Editing an antibody Fv against a Pseudoalteromonas VOC family protein

The target is a VOC family protein from Pseudoalteromonas: MSNPFHLSLVVPELRLSEEFYVNFLGCKKGRDTGKWIDIIFFGHQLTLHQETETMKAQSIDHFGVILEKAEWLSIIQKVEVDTLPFVLPPNEKTNDDNSESGKFIINDPAGNLIEFKFYKKSPLIIVS

The starting Fv, numbered sequentially along its heavy (H:) and light (L:) chains, was: VH: QVQLQESGAEVMKPGASVKISCKATGYTPTGPRIEWMKQRPGGGLEYIGEIDFEEGKTYYNEKFKGKATFTADTSSNTAYMQLSSLTSEDSAVYYCARGLFALEYWGQGTTLTVSS VL: DIELTQSPATLSVTPGDSVSLSCRASQSVRQFLHWYQQKSHEPPRLLIKYGTTLLSGIPSRFSGSGSGTDFTLSINSVETEDFGMYFCGQQFRSPKTFGGGTKLEIK

The two are predicted to dock like this:
């Protein structure tokens, strides 16, 4: 049994962020209160809150998800078809053990950095 | 490959109501949303609001609340905008448009003339 | 509401001239500013999205620059088909808004 990750973000315009995660990335929406919404972000809970005078965004470095390579490539195709700029263009490398990995980074509408990665051979699980 | 077809030009008297349609055809991965804009002669574009075909959710620019009402018929992929209590200020070309973050697909426009 | 101020209101040029059109936002719209061309009796046509990204099929003489509050549309060597109205529009915050436009006309 795994426990899903939870991340909460405050965003300038909730509707614009919803369009990015739901309509562009294809994530499903969970609860929706009008003031905040849950995004089912690749099996995890991403909660987006509308910015207010008393609720402001906090800066984070980046977040992301590790995907199977096929899904990683499909996100790249969506980004390229829409011509959304990459922050870090897709790059792949072959490690010493002939395993492959890859990553790219894009912005969401609020300016958050989202890193999408794949590993052909997953790193060891740190916790079981 | 997305096409937006609006209903034809309308000539109306003050105080009447009019309903403009926008039929969407073609596949779009950008979602089921239709946006409405007003353009007066020689003027700029004003965003009226939008409707989501699947959820029926609407958003209205505060300036147009009470003037515009959106509905949709998902079986025919047609969005509707009703303008009520028409005045000469409502004489304009009305566009429907579609796009994720930018308005990539536009209807041909519906000219509304309100005169006595 | 985010106000978009376009300048100049009218730009009179001879084909072959290079021009720049300005759009300034009253507050940051990040990259969510887009440029549209509108010819007489036609709907607007999207030219540039995200401030800088040229749509497929738009001539390479068009380019966009800027982010945040200050945006520029540039046309290198204007052609006769380029005359018309140019609008910027933002979709960063509700309500979505447009600039007043710049009319590009023949001198």
């Amino acid at each position: 049994m795994s426990n899903p990750f939870h991340l909460s973000l405050v965003v300038p315009e909730l509707r614009l962020s919803e369009e990015f995660y739901v309509n562009f990335l294809g994530c499903k929406k969970g609860r929706d209160t009008g003031k905040w919404i849950d995004i089912i972000f690749f099996g995890h809970q991403l909660t987006l809150h509308q910015e207010t005078e008393t609720m402001k965004a906090q800066s984070i470095d980046h977040f992301g998800v590790i995907l199977e390579k096929a899904e990683w490539l499909s996100i790249i195709q969506k980004v390229e078809v829409d011509t959304l700029p990459f922050v870090l263009p897709p790059n792949e490398k072959t490690n010493d053990d002939n395993s492959e990995s890859g990553k790219f980074i894009i912005n969401d509408p609020a300016g958050n950095l989202i890193e999408f990665k794949f590993y052909k051979k997953s790193p060891l699980i740190i916790v079981s | 490959q997305v096409q937006l077809q609006e209903s034809g030009a309308e000539v109306m008297k003050p105080g009447a109501s009019v309903k403009i349609s926008c039929k969407a055809t073609g596949y779009t991965p950008t979602g089921p949303r239709i946006e409405w804009m007003k353009q007066r002669p020689g003027g700029g574009l004003e965003y009226i609001g939008e409707i989501d075909f699947e959820e029926g959710k609407t958003y209205y620019n505060e300036k147009f609340k009470g003037k515009a009402t959106f509905t949709a018929d998902t079986s025919s992929n047609t969005a509707y905008m009703q303008l009520s209590s028409l005045t000469s200020e409502d004489s304009a070309v009305y566009y429907c448009a579609r796009g994720l973050f930018a308005l990539e697909y536009w209807g041909q426009g519906t000219t509304l003339t309100v005169s006595s | 509401d985010i106000e978009l101020t376009q300048s100049p209101a009218t730009l009179s040029v001879t084909p072959g001239d290079s021009v720049s059109l300005s759009c300034r936002a009253s507050q940051s719209v990040r990259q969510f500013l887009h440029w549209y061309q509108q010819k007489s009796h036609e709907p607007p046509r999207l030219l540039i999205k995200y401030g800088t990204t040229l749509l497929s099929g738009i001539p390479s003489r068009f380019s966009g620059s800027g982010s945040g509050t200050d945006f520029t549309l540039s046309i290198n060597s204007v052609e006769t088909e380029d005359f018309g109205m140019y609008f910027c529009g933002q979709q960063f915050r509700s309500p979505k808004t447009f600039g007043g436009g710049t009319k590009l006309e023949i001198k």

All structures here were computer models, and all effects on binding were predicted from them rather than measured.

Following L:Tyr50Asn/L:Arg93Asn, the binder was predicted to bind much less tightly. L:Tyr50 had hydrogen-bonded to the target's Asp82 and rested against Leu84, while L:Arg93 had lain on Pro12 and formed a salt bridge with Glu51. Asparagine is short and neutral, so it may have replaced neither, but the variant had no reliable binding geometry to inspect. The starting design remained the current lead.

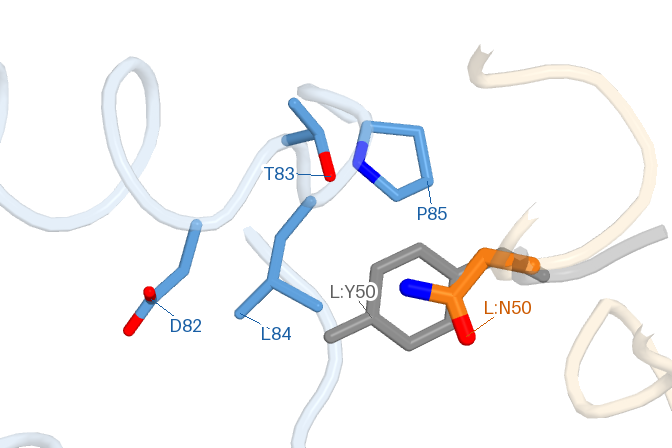
L:Tyr50Asn near target Asp82 and Leu84, with the old side chain in gray, the new one in orange and target residues in blue. Dashes in these pictures mark polar contacts in a single prediction; the text goes by what most predictions agree on, which may be fewer bonds.

For H:Pro29Tyr/H:Leu100Asn/H:Phe101Arg, the computed call was far worse, and the edits were dropped. H:Pro29 had made no lasting contact, but H:Leu100 had covered the target's Glu19 and Phe24, and H:Phe101 its Leu16 and Phe20. The variant could not be placed with confidence. Polar side chains at the tip of CDR-H3 plausibly suited this largely hydrophobic helical surface poorly.

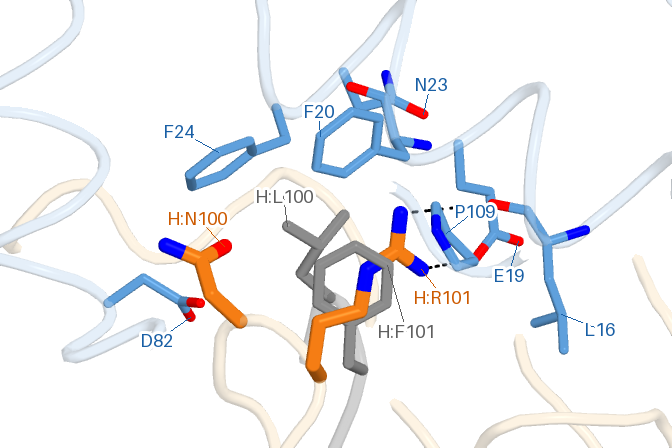
H:Leu100Asn and H:Phe101Arg with target Leu16, Glu19, Phe20 and Phe24.

What L:Phe32Tyr/L:Lys49Glu did to predicted binding was reduce it sharply, so the current lead stood. L:Phe32 had sat against the target's Pro109, and the framework residue L:Lys49 had held Asp82 through a salt bridge and a backbone hydrogen bond. No dependable complex emerged. Repulsion between glutamate and Asp82 seemed a likelier cause than the added hydroxyl, though neither edit was tested alone.

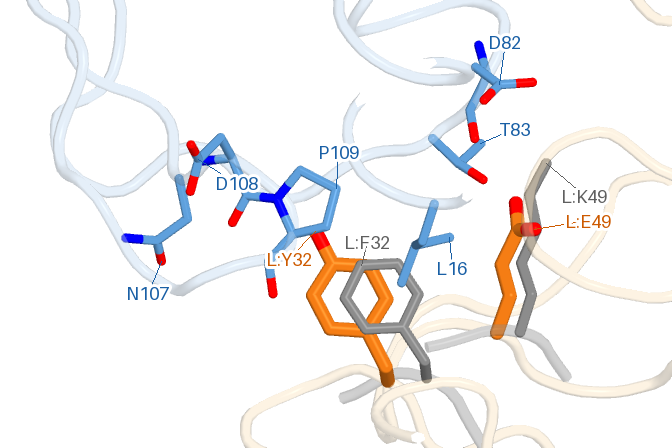
L:Phe32Tyr and L:Lys49Glu with target Asp82 and Pro109.

Versus the current lead, H:Arg33Gln/H:Glu50Tyr was expected to be about as good a binder, and it was not adopted. Salt bridges from H:Arg33 to the target's Glu19 and from H:Glu50 to Arg15 disappeared. The glutamine only grazed the target, but the tyrosine packed against Arg15. That packing, and relief of the repulsion between H:Arg33 and Arg15, may have offset the losses.

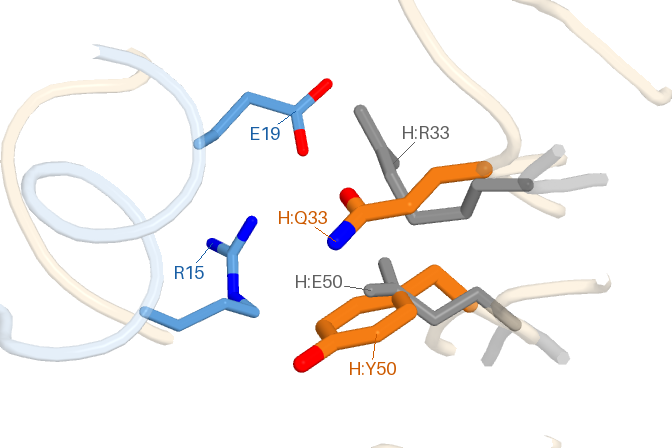
H:Arg33Gln and H:Glu50Tyr with target Arg15 and Glu19.

With L:Tyr50Arg/L:Thr53His/L:Arg93Lys present, the modelled hold on the target stayed about the same. L:Arg50 kept the contact with Leu84, formed a salt bridge with Asp82 and hydrogen-bonded to the backbone of Asp82 and Thr83. L:His53 also engaged Thr83. L:Lys93, however, gave up the Glu51 salt bridge and most of the contact with Pro12. Gains and losses may have cancelled, and the current lead was kept.

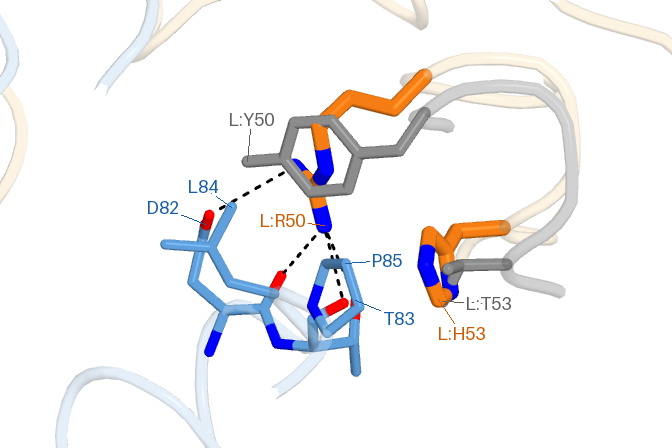
L:Tyr50Arg and L:Thr53His with target Asp82, Thr83, Leu84 and Pro85.

After H:Arg33Tyr/L:Ser94Thr, the binder was predicted to bind less tightly, and both edits were discarded. L:Thr94 kept its backbone hydrogen bond to the target's Glu13 and added a side-chain bond. H:Tyr33 lost the Glu19 salt bridge and merely brushed Arg15, Glu18 and Asn23, apparently putting little in its place.

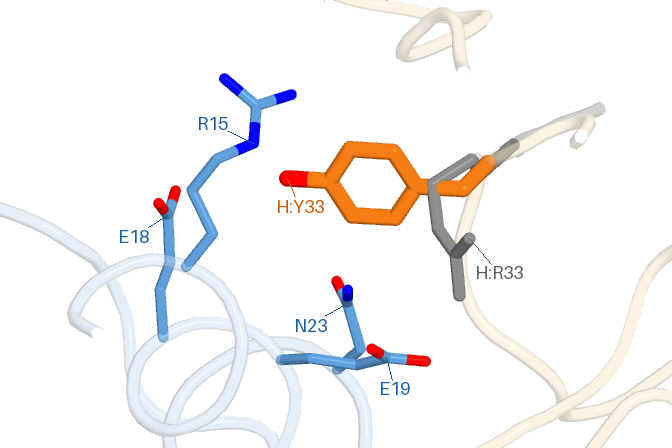
H:Arg33Tyr with target Arg15, Glu18, Glu19 and Asn23.

For L:Arg30Asn/L:Phe32Arg, the predicted call was no real difference, and neither edit was retained. L:Asn30 traded packing on the target's Gly111 for a hydrogen bond to the Ala110 backbone. L:Arg32 still lay against Pro109 and also bonded to the Asp108 backbone. This target loop seemed to accept polar partners as well as an aromatic ring.

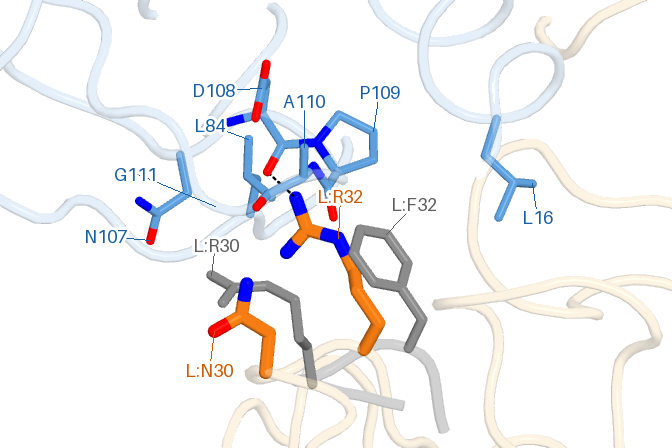
L:Arg30Asn and L:Phe32Arg with target Asp108, Pro109, Ala110 and Gly111.

The computed effect of H:Ile34Met/H:Lys57Arg was to improve binding greatly, and this variant became the current lead. H:Lys57 had paired with the target's Asp32. H:Arg57 instead formed a salt bridge with Glu18 and packed against Arg15, whose salt bridge to H:Glu50 was lost. Arginine's flat guanidinium group can both pair with an acid and stack on another arginine, which may explain the fit despite nearby positive charges. H:Met34, like the isoleucine, made no steady contact, but it may have contributed indirectly.

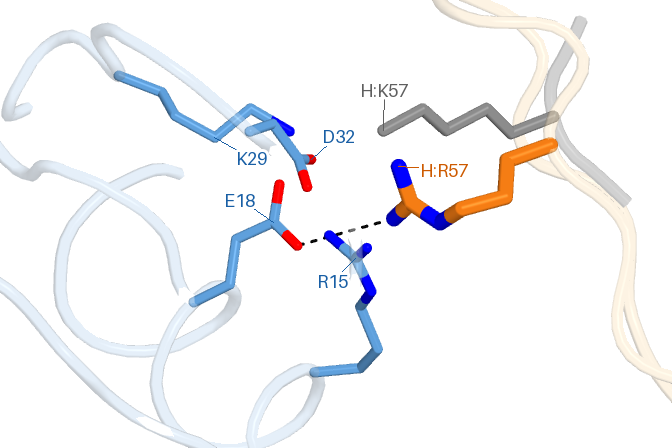
H:Lys57Arg with target Arg15, Glu18, Lys29 and Asp32.

Against this new lead, H:Phe101Leu/L:Phe32Trp/L:Thr53Lys was predicted to be the stronger binder, and all three edits were carried forward. H:Leu101 let go of the target's Leu16 but stayed on Glu19, Phe20 and Phe24. L:Trp32 kept the packing on Leu16 and Pro109 and added a hydrogen bond to the Pro109 backbone, something an indole can offer and a phenyl ring cannot. The longer L:Lys53 reached Pro85 as well as Thr83. The edits' separate shares were unknown.

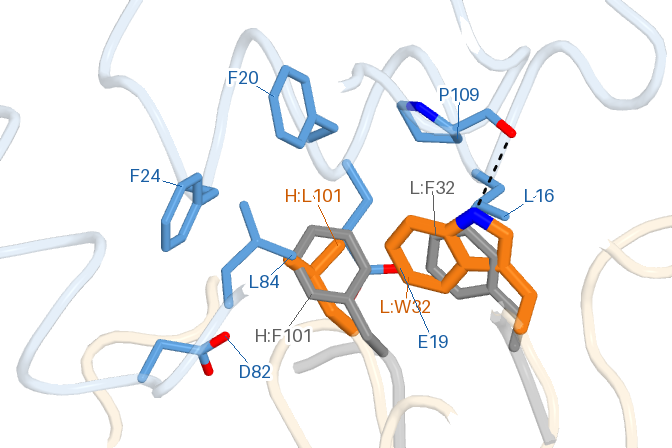
H:Phe101Leu and L:Phe32Trp with target Leu16, Glu19, Phe20, Phe24 and Pro109.

With H:Arg33Tyr/L:Arg30Leu/L:Gln91Asn in place, the predicted grip was essentially unchanged, and the current lead stayed. This time H:Tyr33 hydrogen-bonded to the target's Arg15 and Glu18 and packed along the helix, perhaps compensating for the Glu19 salt bridge, although H:Arg57 lost its packing on Arg15. L:Leu30 made only glancing contact around Gly111, and L:Asn91 rested on Leu16 as the glutamine had.

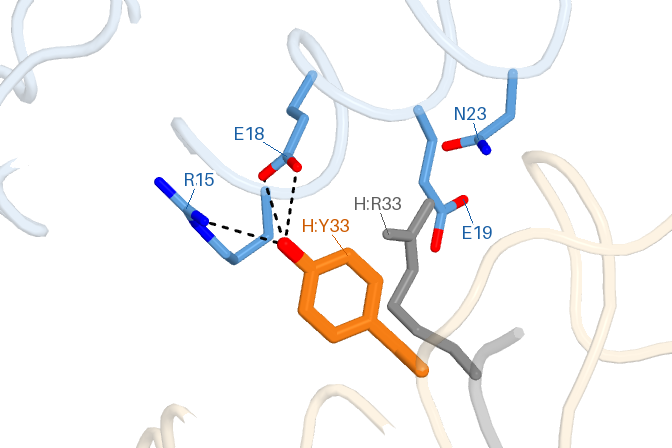
H:Arg33Tyr with target Arg15, Glu18, Glu19 and Asn23.

Following H:Arg33Phe/H:Arg57Phe/L:Gln31Phe, the binder was expected to bind far more weakly, and the edits were set aside. The arginines had formed salt bridges with the target's Glu19 and Glu18, whereas L:Gln31 had been at the fringe of the interface. No trustworthy complex resulted, possibly because phenylalanine offered those acids neither charge nor hydrogen bonds.

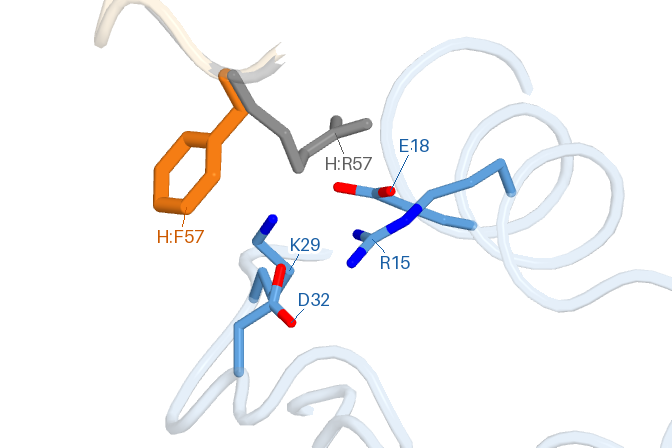
H:Arg57Phe, laid onto the earlier design's pose, with target Arg15, Glu18, Lys29 and Asp32.

For H:Arg33Asn/H:Arg57Trp/L:Gln31Leu, the modelled call was worse, leaving the current lead in place. H:Trp57 packed against and hydrogen-bonded to the target's Asp32, and L:Leu31 settled on Pro85. H:Asn33 scarcely reached Arg15, however, and the salt bridges to Glu18 and Glu19 were gone. The new contacts apparently did not make up for them.

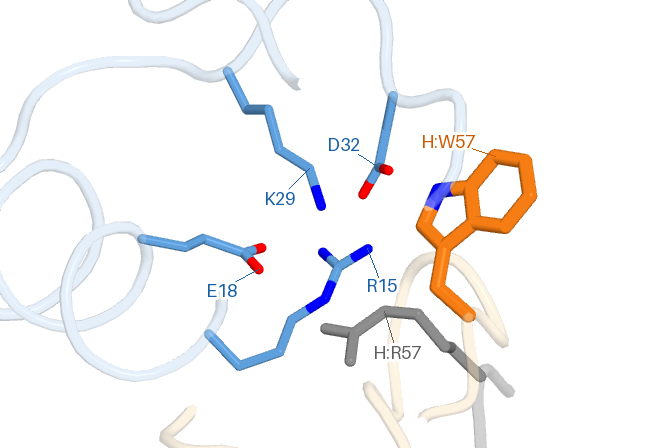
H:Arg57Trp with target Arg15, Glu18, Lys29 and Asp32.

What H:Arg57Gln/L:Arg93Asn did to computed binding was cut it severely, and the pair was rejected. H:Gln57 only skimmed the target's Arg15 and Asp32, with no salt bridge to Glu18. L:Asn93 stayed on Pro12 but lost Glu51, and neighbouring L:Ser94 lost its backbone bond to Glu13. Removing charge pairs from both chains at once was the likely cost.

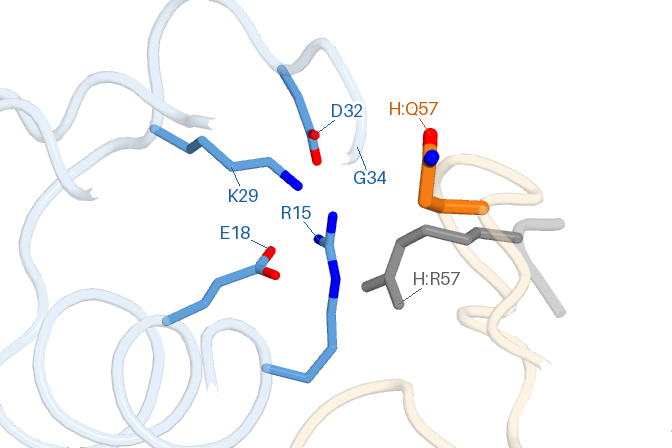
H:Arg57Gln with target Arg15, Glu18, Lys29 and Asp32.

Compared with the current lead, H:Thr30Arg/H:Arg33Thr was predicted to be a much weaker binder, and it was not kept. H:Arg30 hardly met the target's Asn23, just like the threonine before it, while H:Thr33 lost the Glu19 salt bridge and made no steady contact. An arginine elsewhere in CDR-H1 did not appear to substitute for one that reached the acid.

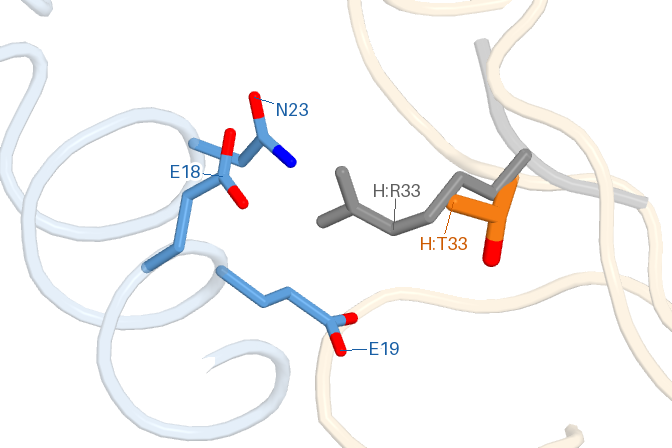
H:Arg33Thr with target Glu18, Glu19 and Asn23.

With H:Leu100Ile/L:Tyr50Leu/L:Ser94Arg present, the predicted hold loosened, so the current lead was retained. H:Ile100 stayed on the target's Asn23 and Phe24 but left Glu19. L:Tyr50 had spanned Asp82 through Pro85, whereas L:Leu50 packed only on Leu84 and could not hydrogen-bond to Asp82. L:Arg94 gained a salt bridge with Glu13 but sat near the like-charged Arg15, and that gain seemed too small to cover the losses.

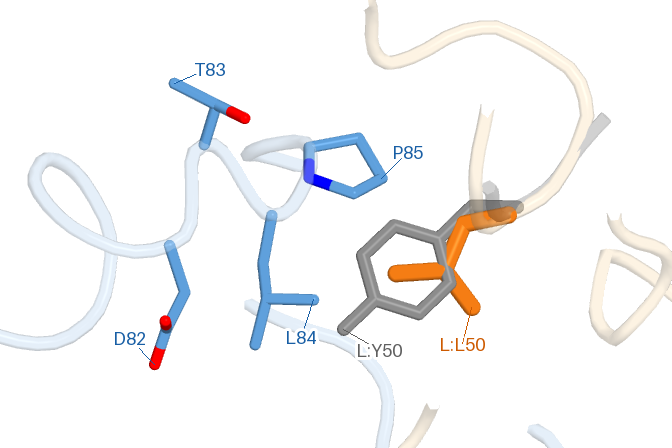
L:Tyr50Leu with target Asp82, Thr83, Leu84 and Pro85.

After L:Arg30Leu/L:Gln31Ile, the binder was predicted to bind more tightly, and this variant became the current lead. L:Ile31 packed on the target's Pro85, a nonpolar ring that the glutamine had only grazed. L:Leu30 gave up the packing on Gly111 and lay loosely beside that loop. The Pro85 contact was a plausible source of the gain, but these edits were not isolated, and each position had carried leucine in an earlier step that brought no improvement.

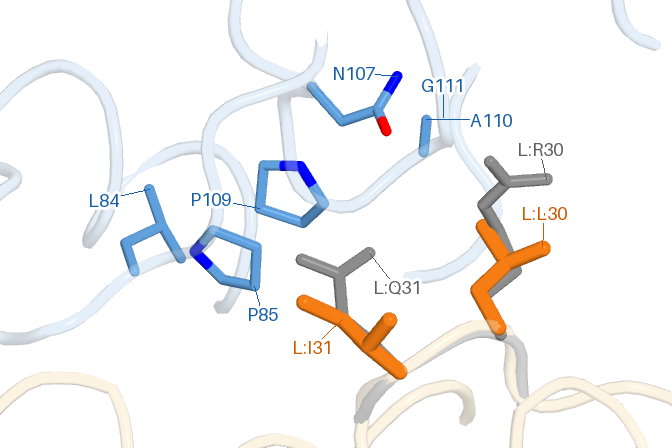
L:Arg30Leu and L:Gln31Ile with target Pro85, Pro109, Ala110 and Gly111.

For L:Leu30Tyr/L:Tyr50Phe/L:Phe92Ser, the predicted call was much worse, and the edits were dropped. L:Tyr30 gained packing and a backbone hydrogen bond at the target's Ala110. L:Phe50 still covered Thr83 through Pro85 but had no hydroxyl for Asp82, and L:Lys49 lost its salt bridge to that residue too. The small L:Ser92 gave up the packing on Pro12. The losses at Asp82 and Pro12 probably outweighed the gain.

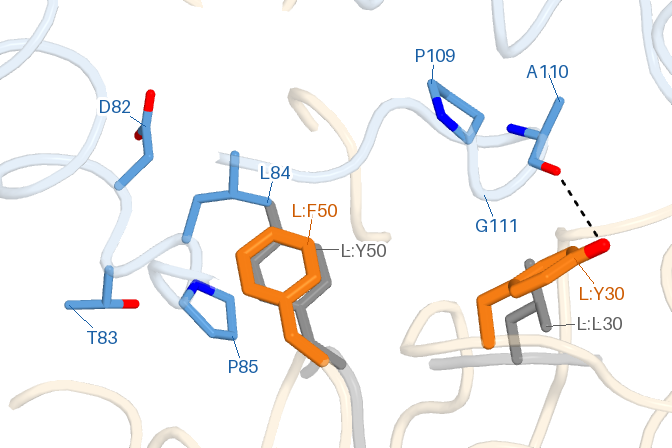
L:Leu30Tyr and L:Tyr50Phe with target Asp82 through Pro85, Ala110 and Gly111.

The best design overall carried H:Ile34Met/H:Lys57Arg/H:Phe101Leu/L:Arg30Leu/L:Gln31Ile/L:Phe32Trp/L:Thr53Lys. It had a confidently modelled interface and was predicted to bind far better than the start. Its sequence was: VH: QVQLQESGAEVMKPGASVKISCKATGYTPTGPRMEWMKQRPGGGLEYIGEIDFEEGRTYYNEKFKGKATFTADTSSNTAYMQLSSLTSEDSAVYYCARGLLALEYWGQGTTLTVSS VL: DIELTQSPATLSVTPGDSVSLSCRASQSVLIWLHWYQQKSHEPPRLLIKYGTKLLSGIPSRFSGSGSGTDFTLSINSVETEDFGMYFCGQQFRSPKTFGGGTKLEIK

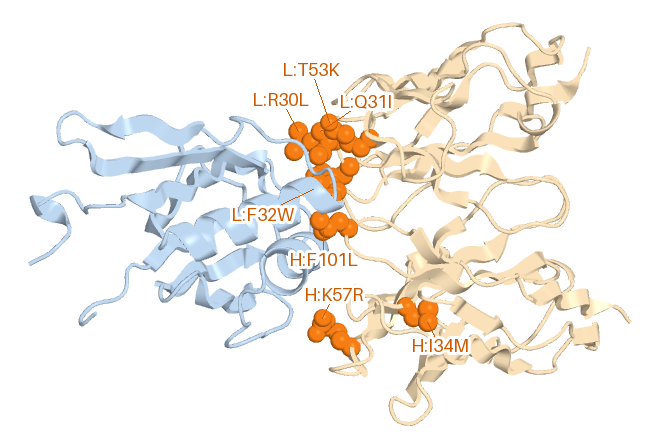
The whole final complex, with the target in pale blue, the binder in pale orange and the side chains that differ from the start as orange spheres.

The predictions favored a binder that covered the target's hydrophobic patches and met the surrounding acids with long, basic side chains. H:Leu100 and H:Leu101 lay over the helical surface around Phe20 and Phe24, L:Trp32 covered Leu16 and Pro109, L:Phe92 sat on Pro12, and L:Ile31 and L:Lys53 reached Pro85. Around them, H:Arg57 paired with Glu18 and, in the final model, Asp32, while H:Arg33 paired with Glu19, H:Glu55 with Lys29, L:Arg93 with Glu51 and L:Lys49 with Asp82. Position 50 of the light chain appeared to need a large side chain able to hydrogen-bond to Asp82, as tyrosine and arginine did.

Because edits came in groups, the warnings were inferences. The predictions disfavored polar residues at the CDR-H3 tip, an acid facing Asp82, asparagine in place of L:Arg93, a small residue in place of L:Phe92 and every replacement tried for H:Arg57. H:Arg33 was exchanged without predicted loss only when a tyrosine packed against Arg15. Overall, the models favored adding close packing while preserving the charge pairs and hydrogen bonds at the target's acidic residues.